The starting design is a nanobody aimed at a DUF2187 domain-containing protein from Secundilactobacillus, and the target sequence used here may be only one domain of it. Every structure and every outcome below is computed, not measured at the bench. Residues are counted sequentially along each chain.

Target sequence: MFVQKIMTGDFVKCSQDDQFKQPFFGRVCRVIGQQAVVEVLNFHFTDRQIVSTNDFYVTIPTKNLRRVKITKCQRPDLSS
Starting nanobody: QVQLQESGGGLVQAGGSLRLSCTYSGQTSGIKSMGWFRQAPGKERETVATIDFRYGGTQYADAVKGRFTISRDNAKDTVYLEMNSLKPEDTAVYYCASIKPLSDTVLELNWGQGTQVTVSS

Predicted complex (target, then binder):
């Protein structure tokens, strides 16, 4: 199994981490060595305290992150 | 697909209040949460508040706790951001977003066009 390289700007899913009880989705704000600072975008209700405690920015080992595809990204209404 | 429309922004004096609205429509089944985000000139977009659609739980950025309230009126398909005790630092374009995890590898993220909030001193 090949682990994808996680880069700043990637949208990710974290399926396992000691801080969280359930999987969550977020966006990588920066990569520092083998860890990433992730802005939490969607999380299970049972993890709400961890999200609040970290002001939505959590540090996660990159090995626990998997890049996800974003669909329906806002697009180009700027011309209308 | 989900369509989002924000309204309620404007110019207000410091200490004042505004209420933003975000009406969601279209294929809204499966939305797990919605939130308000903001982007000030020269800064990155940041999370302001989120609301969970299943449990109703709300979460706030430290900078707005005690001053802002996110709420949802399910009958009107609308999420609100009540902003009180506004400060010049709250000046930004405010965006509403909906979040639907579609699978382990795909996230549907929809954004509104944004509404400007300007707080003068």
């Amino acid at each position: 199994m090949f682990v994808q390289k996680i880069m700043t700007g990637d949208f990710v899913k974290c399926s396992q981490d000691d801080q969280f009880k359930q999987p969550f989705f977020g966006r990588v704000c920066r990569v520092i060595g083998q860890q990433a600072v992730v802005e939490v975008l969607n999380f299970h209700f049972t993890d709400r305290q961890i999200v609040s405690t970290n002001d939505f920015y959590v540090t996660i080992p990159t090995k626990n992150l998997r890049r996800v595809k974003i669909t329906k990204c806002q697009r180009p209404d700027l011309s209308s | 697909q989900v369509q989002l429309q924000e309204s309620g922004g404007g110019l207000v004096q410091a200490g004042g209040s505004l209420r933003l609205s975000c009406t969601y429509s279209g294929q809204t089944s499966g939305i797990k949460s919605m939130g308000w985000f903001r982007q000030a000139p020269g800064k990155e977009r940041e999370t302001v508040a989120t609301i969970d659609f299943r449990y109703g739980g709300t979460q706030y950025a430290d900078a707005v706790k005690g001053r802002f309230t996110i709420s949802r009126d399910n009958a009107k398909d609308t999420v609100y951001l009540e902003m009180n005790s506004l400060k010049p630092e709250d000046t930004a374009v405010y965006y509403c977003a909906s979040i639907k995890p579609l699978s382990d590898t795909v996230l549907e993220l929809n954004w509104g066009q944004g509404t400007q909030v300007t707080v003068s001193s």

The nanobody sits across a mixed surface of strands and loops. Its third loop (CDR3) runs beside the target strand holding Lys69, Ile70 and Thr71, and the binder's Thr105, Leu107 and Leu109 pair with that strand backbone to backbone. Leu107 also covers the target's Phe25 and Ile70, Leu109 covers Phe11, and Pro101 rests on Phe25. Ile99 meets Leu41 and Asn42. The second loop (CDR2) faces an aromatic patch, with Tyr55 on the target's Phe45 and Gln59 against Phe43, Arg48 and Phe56. Charge pairs frame the site: the binder's Glu44 with Arg27, and its Asp104 with Lys13.

The first mutant is Ser33Leu/Leu109Asn. Ser33, in the first loop (CDR1), hydrogen-bonds to the target's Asn42, while Leu109 covers Phe11 and pairs with the backbone of Thr71. The pair is predicted to be very harmful, and the starting design remains the current lead. The model finds no reliable placement for this mutant, so there are no new contacts to read. A likely reason is that Asn109 puts a polar group where Phe11 had a greasy partner, though Ser33Leu may share the blame.

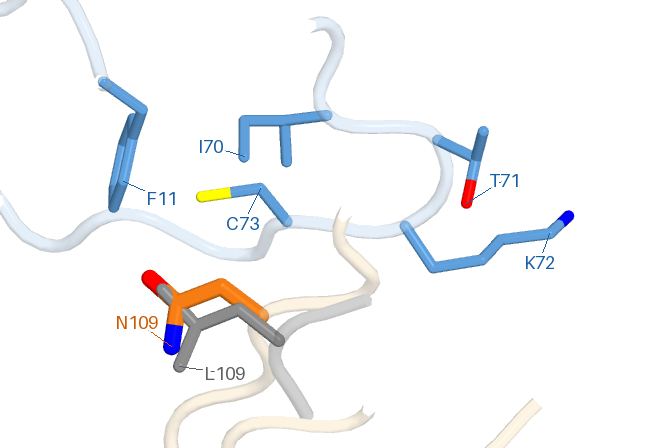
Leu109Asn beside the target's Phe11, Ile70 and Thr71, with the old side chain in gray, the new one in orange and the target's residues in blue. These views use one predicted model apiece and draw its polar contacts as dashes; the text goes by what most predictions agree on, which may be fewer bonds.

Next comes Pro101Lys/Leu107Ile, made in CDR3. Pro101 lies on the target's Phe25; Leu107 covers Phe25 and Ile70 and pairs with the strand at Lys69 and Thr71. Predicted affinity is lower, and the lead stays as it was. Ile107 keeps all of Leu107's contacts. Lys101 still reaches Phe25 but now sits close to the target's Lys13, and that repulsion between like charges probably contributes.

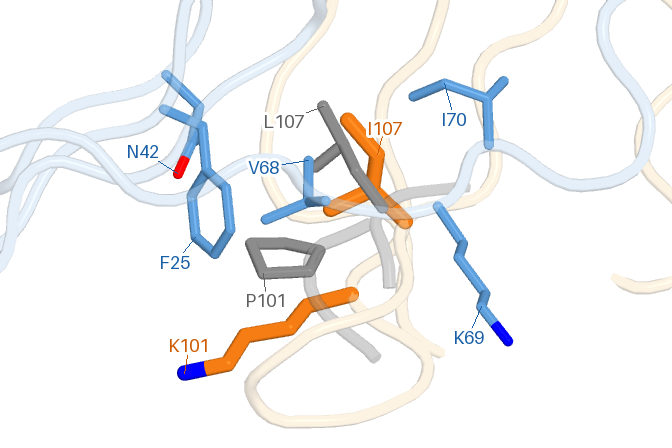
Pro101Lys and Leu107Ile near the target's Phe25, Lys69 and Ile70.

Ser33Arg/Glu108Met returns to CDR1 and also alters CDR3. Ser33 has its hydrogen bond to the target's Asn42, and Glu108 lies against Thr71 and Lys72. This mutant is predicted to be helpful and becomes the current lead, carrying both changes. Arg33 keeps the bond to Asn42, adds one to the backbone of Phe43 and lies against that residue, while Met108 covers the same two residues as Glu108 did. The longer, hydrogen-bonding Arg33 offers a plausible reason, but the two changes are not separated.

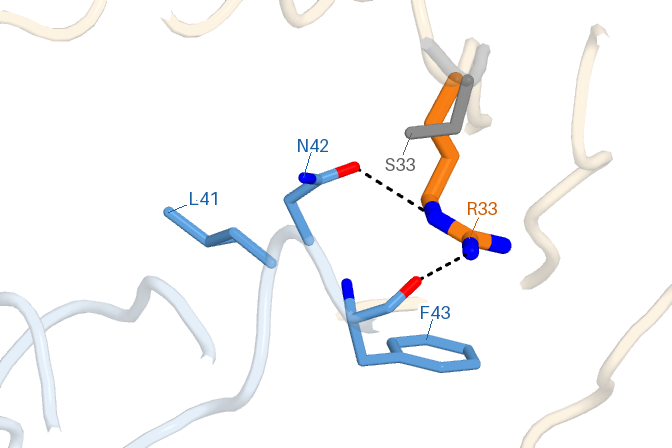
Ser33Arg reaching the target's Asn42 and Phe43.

Tyr55Phe/Gly57Ala makes two small changes in CDR2. Tyr55 rests on the target's Phe45, and Gly57 only grazes the same residue. Predicted affinity is much lower, so the lead is kept. The model no longer settles on a dependable pose. Phe55 keeps the aromatic ring but loses the hydroxyl, which may matter here; the old contacts alone do not explain so large a drop.

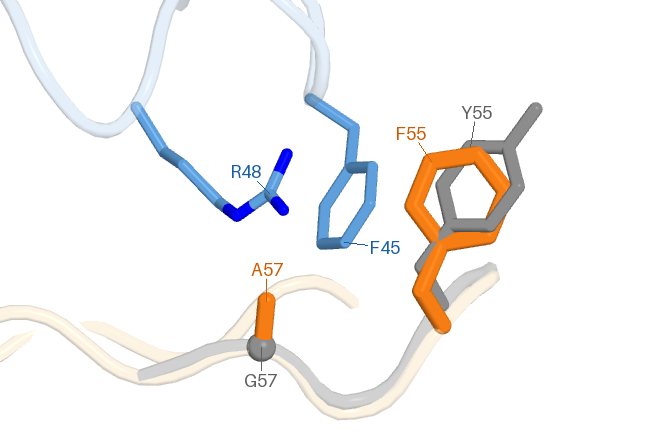
Tyr55Phe and Gly57Ala, laid onto the earlier design's pose, by the target's Phe45 and Arg48.

In Tyr55Asn/Leu107Ile, the residue facing Phe45 changes again, together with the CDR3 leucine that covers the target's Phe25 and Ile70. The mutant is predicted to be harmful and is set aside. Asn55 still touches Phe45, and Ile107 again keeps its predecessor's contacts, but the binder's Glu44 loses its salt bridge with Arg27 and Pro101 comes away from Phe25. Asn55 is smaller and not aromatic, so it is probably a weaker partner for Phe45.

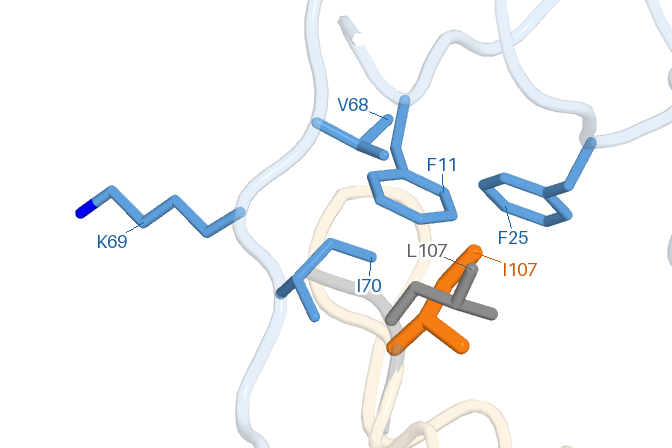
Leu107Ile against the target's Phe25, Lys69 and Ile70.

Pro101Leu/Ser103Met works at the tip of CDR3. Pro101 sits on the target's Phe25, which Ser103 just brushes. Predicted affinity is much lower, and the lead is unchanged. Leu101 covers Phe25 and Asn42, whereas Met103 finds no lasting partner. Elsewhere, Thr105 drops its backbone pairing with Lys69, and Glu44 again loses Arg27. Those losses may outweigh the extra greasy contact at position 101.

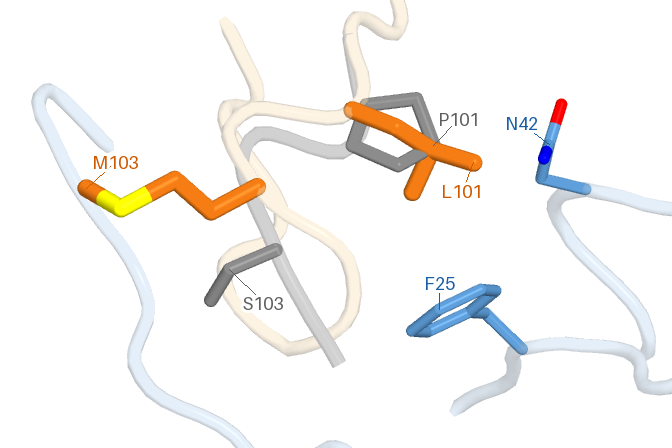
Pro101Leu and Ser103Met around the target's Phe25 and Asn42.

The next mutant is Arg33Gly/Leu109Lys. In the lead, Arg33 bonds to the target's Asn42 and to the backbone of Phe43, and Leu109 covers Phe11 while pairing with Thr71. The mutant is predicted to be very harmful and is not carried forward. No trustworthy pose emerges. Gly33 has no side chain with which to replace Arg33's contacts, and Lys109 brings a charge to greasy Phe11; either could be responsible.

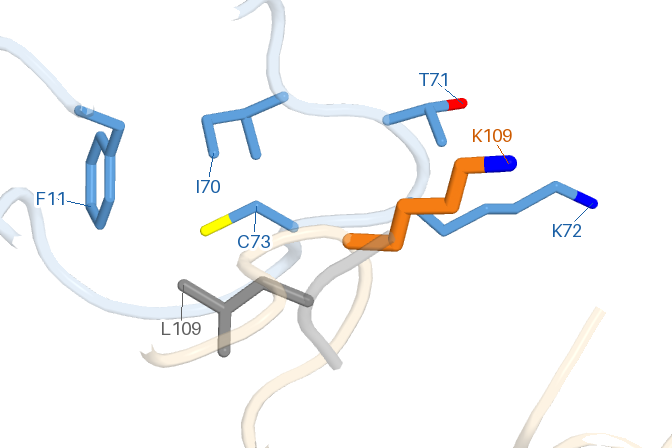
Leu109Lys, laid onto the earlier design's pose, facing the target's Phe11, Ile70 and Thr71.

Gly57Tyr/Met108Glu pairs a CDR2 change with a return to the original residue at 108. Gly57 grazes the target's Phe45, and Met108 covers Thr71 and Lys72. Predicted affinity is higher, and the mutant becomes the current lead, now with Arg33, Tyr57 and Glu108. Tyr57 lies over Phe45 and Arg48, while Glu108 keeps only Lys72. The new aromatic contact likely accounts for some of the gain, though Glu108 also places a negative charge by a lysine.

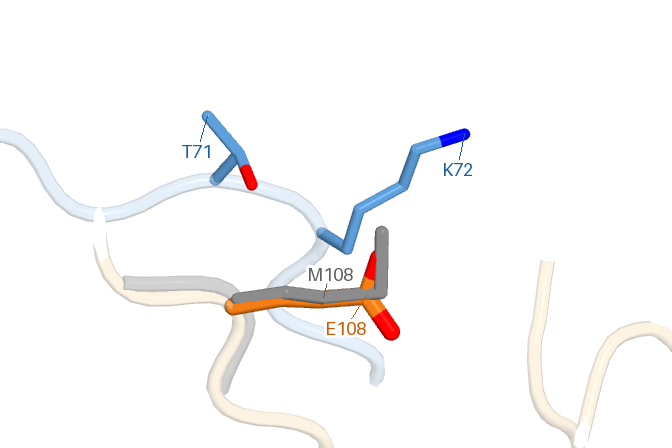
Met108Glu beside the target's Thr71 and Lys72.

Glu108Asp/Asn110Asp alters two nearby CDR3 positions. Glu108 lies against the target's Lys72, which Asn110 only skims. The mutant is predicted to be harmless, neither better nor worse to any clear degree, and the lead is retained. Asp108 makes slight contact with Thr71 and Asp110 with Cys73, while Leu109 loses its backbone pairing with Thr71. The shorter Asp108 probably reaches Lys72 less well, yet the predicted cost is negligible.

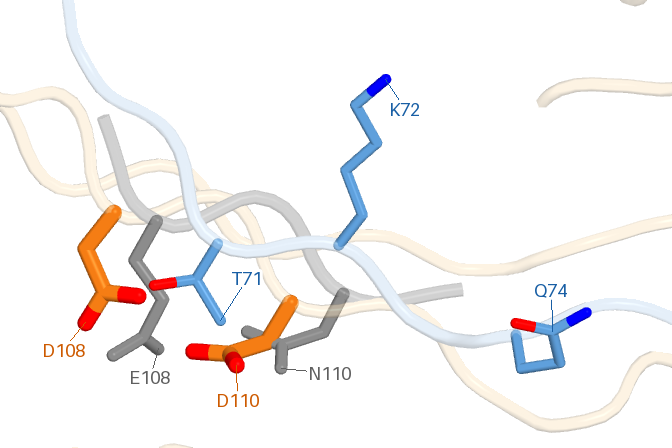
Glu108Asp and Asn110Asp near the target's Thr71, Lys72 and Gln74.

With Val106Trp/Asn110Gln, a small greasy residue becomes a large aromatic one. Val106 has light contact with the target's Val68, Lys69 and Thr71, and Asn110 skims Lys72. This is predicted to be very harmful, so the lead stands. The model gives no usable pose. Trp106 is far bulkier than valine and may not fit beside the paired strand, although Asn110Gln is not ruled out as a contributor.

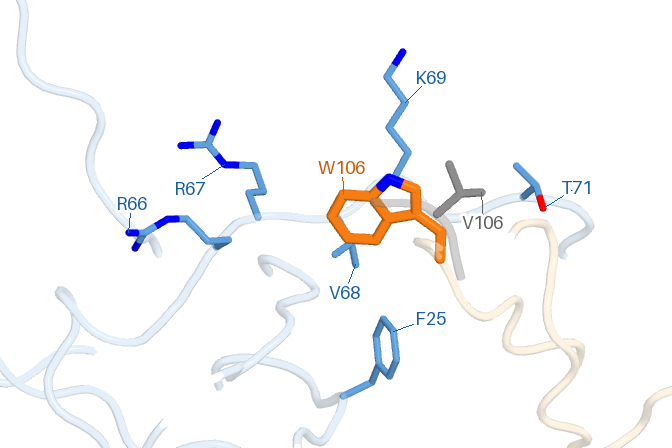
Val106Trp, laid onto the earlier design's pose, beside the target's Val68, Lys69 and Thr71.

Thr105Ile/Val106Ala changes adjacent residues on the same stretch. Thr105 pairs backbone to backbone with the target's Lys69, and Val106 makes its light contacts with Val68, Lys69 and Thr71. Predicted affinity is much lower, and neither change is kept. Ile105 preserves the pairing and adds contact with Arg66; Ala106 touches its surroundings only lightly, and Asn110 even gains a hydrogen bond to the backbone of Cys73. The contacts do not explain the size of this drop.

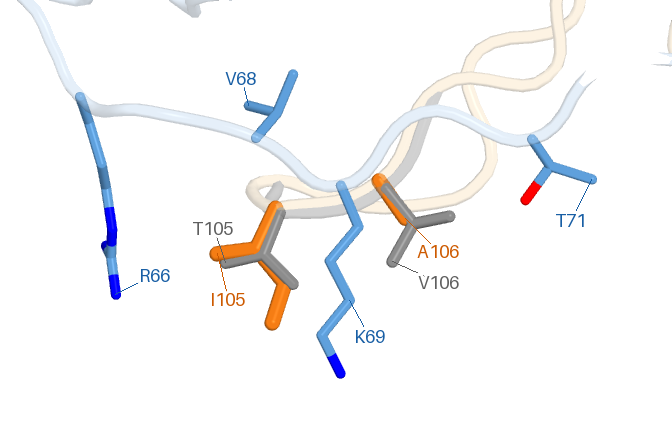
Thr105Ile and Val106Ala along the target's Arg66, Val68 and Lys69.

Ile99Phe/Leu109Asn touches both ends of CDR3. Ile99 rests on the target's Leu41 and Asn42, and Leu109 covers Phe11 and pairs with Thr71. The mutant is predicted to be very harmful, leaving the lead in place. Once more the pose cannot be trusted. Polar Asn109 is again a poor match for Phe11, but the larger Phe99 could also disturb its corner.

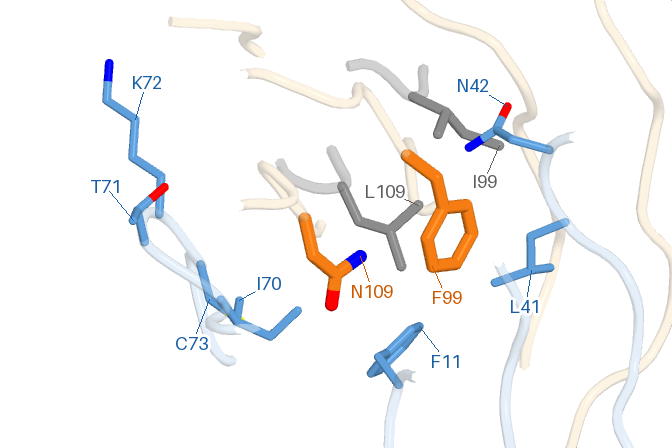
Ile99Phe and Leu109Asn near the target's Phe11, Leu41, Asn42 and Thr71.

Arg33Ile/Leu109Pro follows. Arg33 now hydrogen-bonds to the backbone of the target's Phe43 and lies against it; Leu109 has its usual place on Phe11 and Thr71. Predicted affinity is much lower, and the lead does not change. No dependable arrangement is found. Proline is poorly suited to backbone pairing, a probable problem at 109, while Ile33 cannot make Arg33's side-chain hydrogen bond.

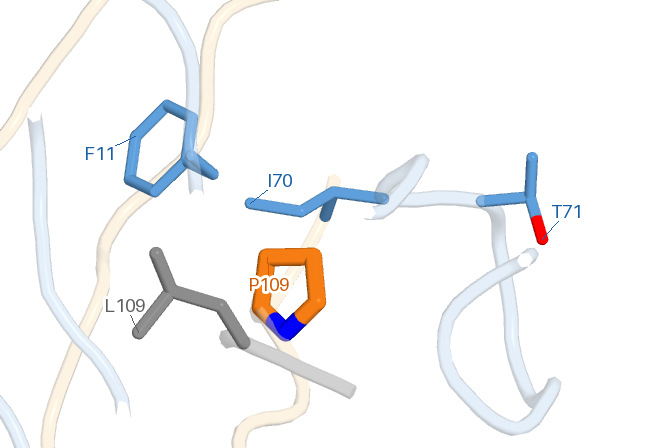
Leu109Pro at the target's Phe11, Ile70 and Thr71.

In Pro101Arg/Glu108Met, Pro101 starts on the target's Phe25 and Glu108 on Lys72. The mutant is predicted to be very harmful and is dropped. Its pose is unresolved, so the new contacts are unknown. Arg101 introduces a positive charge in the region where Lys101 came close to Lys13, and similar repulsion is a reasonable suspicion.

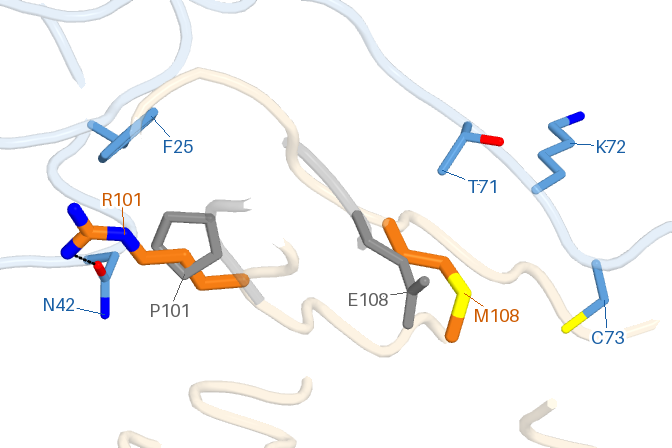
Pro101Arg and Glu108Met near the target's Phe25, Asn42, Thr71 and Lys72.

Tyr57Phe/Leu109Phe places phenylalanine at two sites. Tyr57 covers the target's Phe45 and Arg48, and Leu109 covers Phe11 while pairing with Thr71. Predicted affinity is much lower, and the lead holds. The model cannot place this mutant with confidence. Phe109 remains greasy but is larger than leucine, so crowding is possible; the loss of Tyr57's hydroxyl may also play a part.

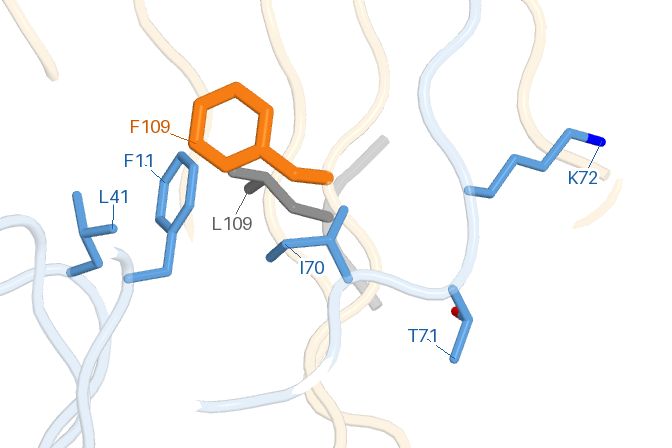
Leu109Phe against the target's Phe11, Ile70 and Thr71.

Lys32Glu/Glu108Met combines a CDR1 charge reversal with methionine at 108. Lys32 just reaches the target's Asn42, and Glu108 lies against Lys72. The mutant is predicted to be helpful and replaces the lead, with both changes carried forward. Glu32 still has only slight contact with Asn42, but Met108 spreads over Thr71, Lys72, Cys73 and Gln74. That broader greasy contact probably helps, though the part played by Glu32 remains unclear.

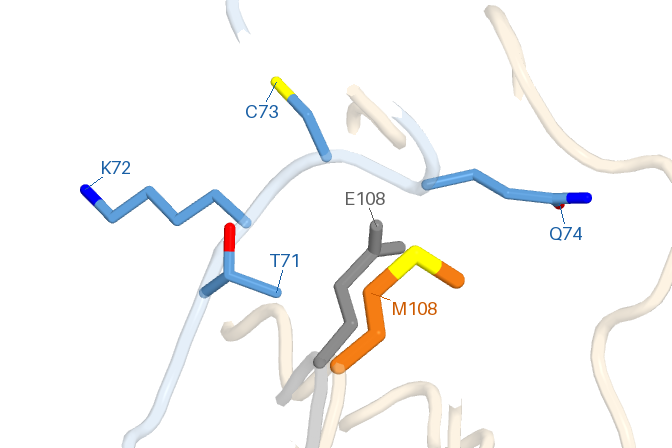
Glu108Met over the target's Thr71, Lys72, Cys73 and Gln74.

This last lead is the best design overall. It differs from the start by Lys32Glu, Ser33Arg, Gly57Tyr and Glu108Met, and its predicted affinity is much higher than the starting design's.

Final nanobody: QVQLQESGGGLVQAGGSLRLSCTYSGQTSGIERMGWFRQAPGKERETVATIDFRYGYTQYADAVKGRFTISRDNAKDTVYLEMNSLKPEDTAVYYCASIKPLSDTVLMLNWGQGTQVTVSS

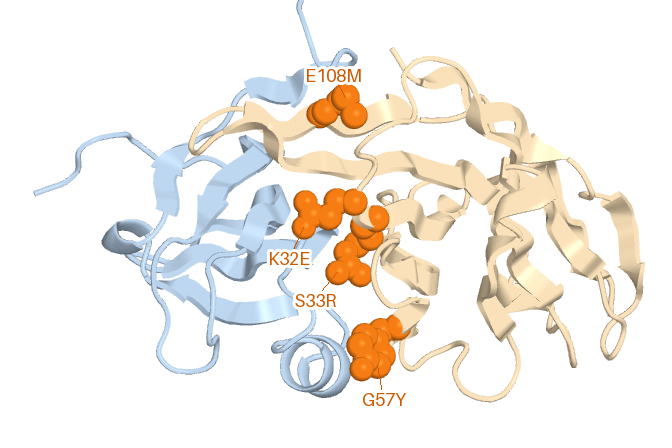
The whole final complex, target in pale blue and nanobody in pale orange, with Lys32Glu, Ser33Arg, Gly57Tyr and Glu108Met as orange spheres at the interface.

What this target wants, as far as the predictions go, is a CDR3 that pairs with the strand from Lys69 to Thr71 and keeps fitting greasy side chains on it. Position 109 favors leucine over Phe11: asparagine, lysine, proline and phenylalanine all appear in badly ranked mutants, though always with a partner change. Leucine is also the safer choice at 107, since isoleucine appears only in losing pairs despite keeping the contacts. At 101, proline on Phe25 is favored over lysine, arginine and leucine, and a positive charge near Lys13 looks especially unwise. Position 106 is best left as valine, with the same caution about paired changes.

Around the aromatic patch, the predictions favor tyrosine at 55 on Phe45 and tyrosine at 57 on Phe45 and Arg48. Arginine suits 33, where it can reach the backbone of Phe43; glycine, isoleucine and leucine there all came in losing pairs. Position 108 is more tolerant: glutamate and methionine both appear in winning designs, and methionine has the broader contact in the final one. Glutamate at 32 is acceptable, but its own value is unproven. The acidic residues Glu44 and Asp104, facing Arg27 and Lys13, were never changed themselves and are sensible to preserve.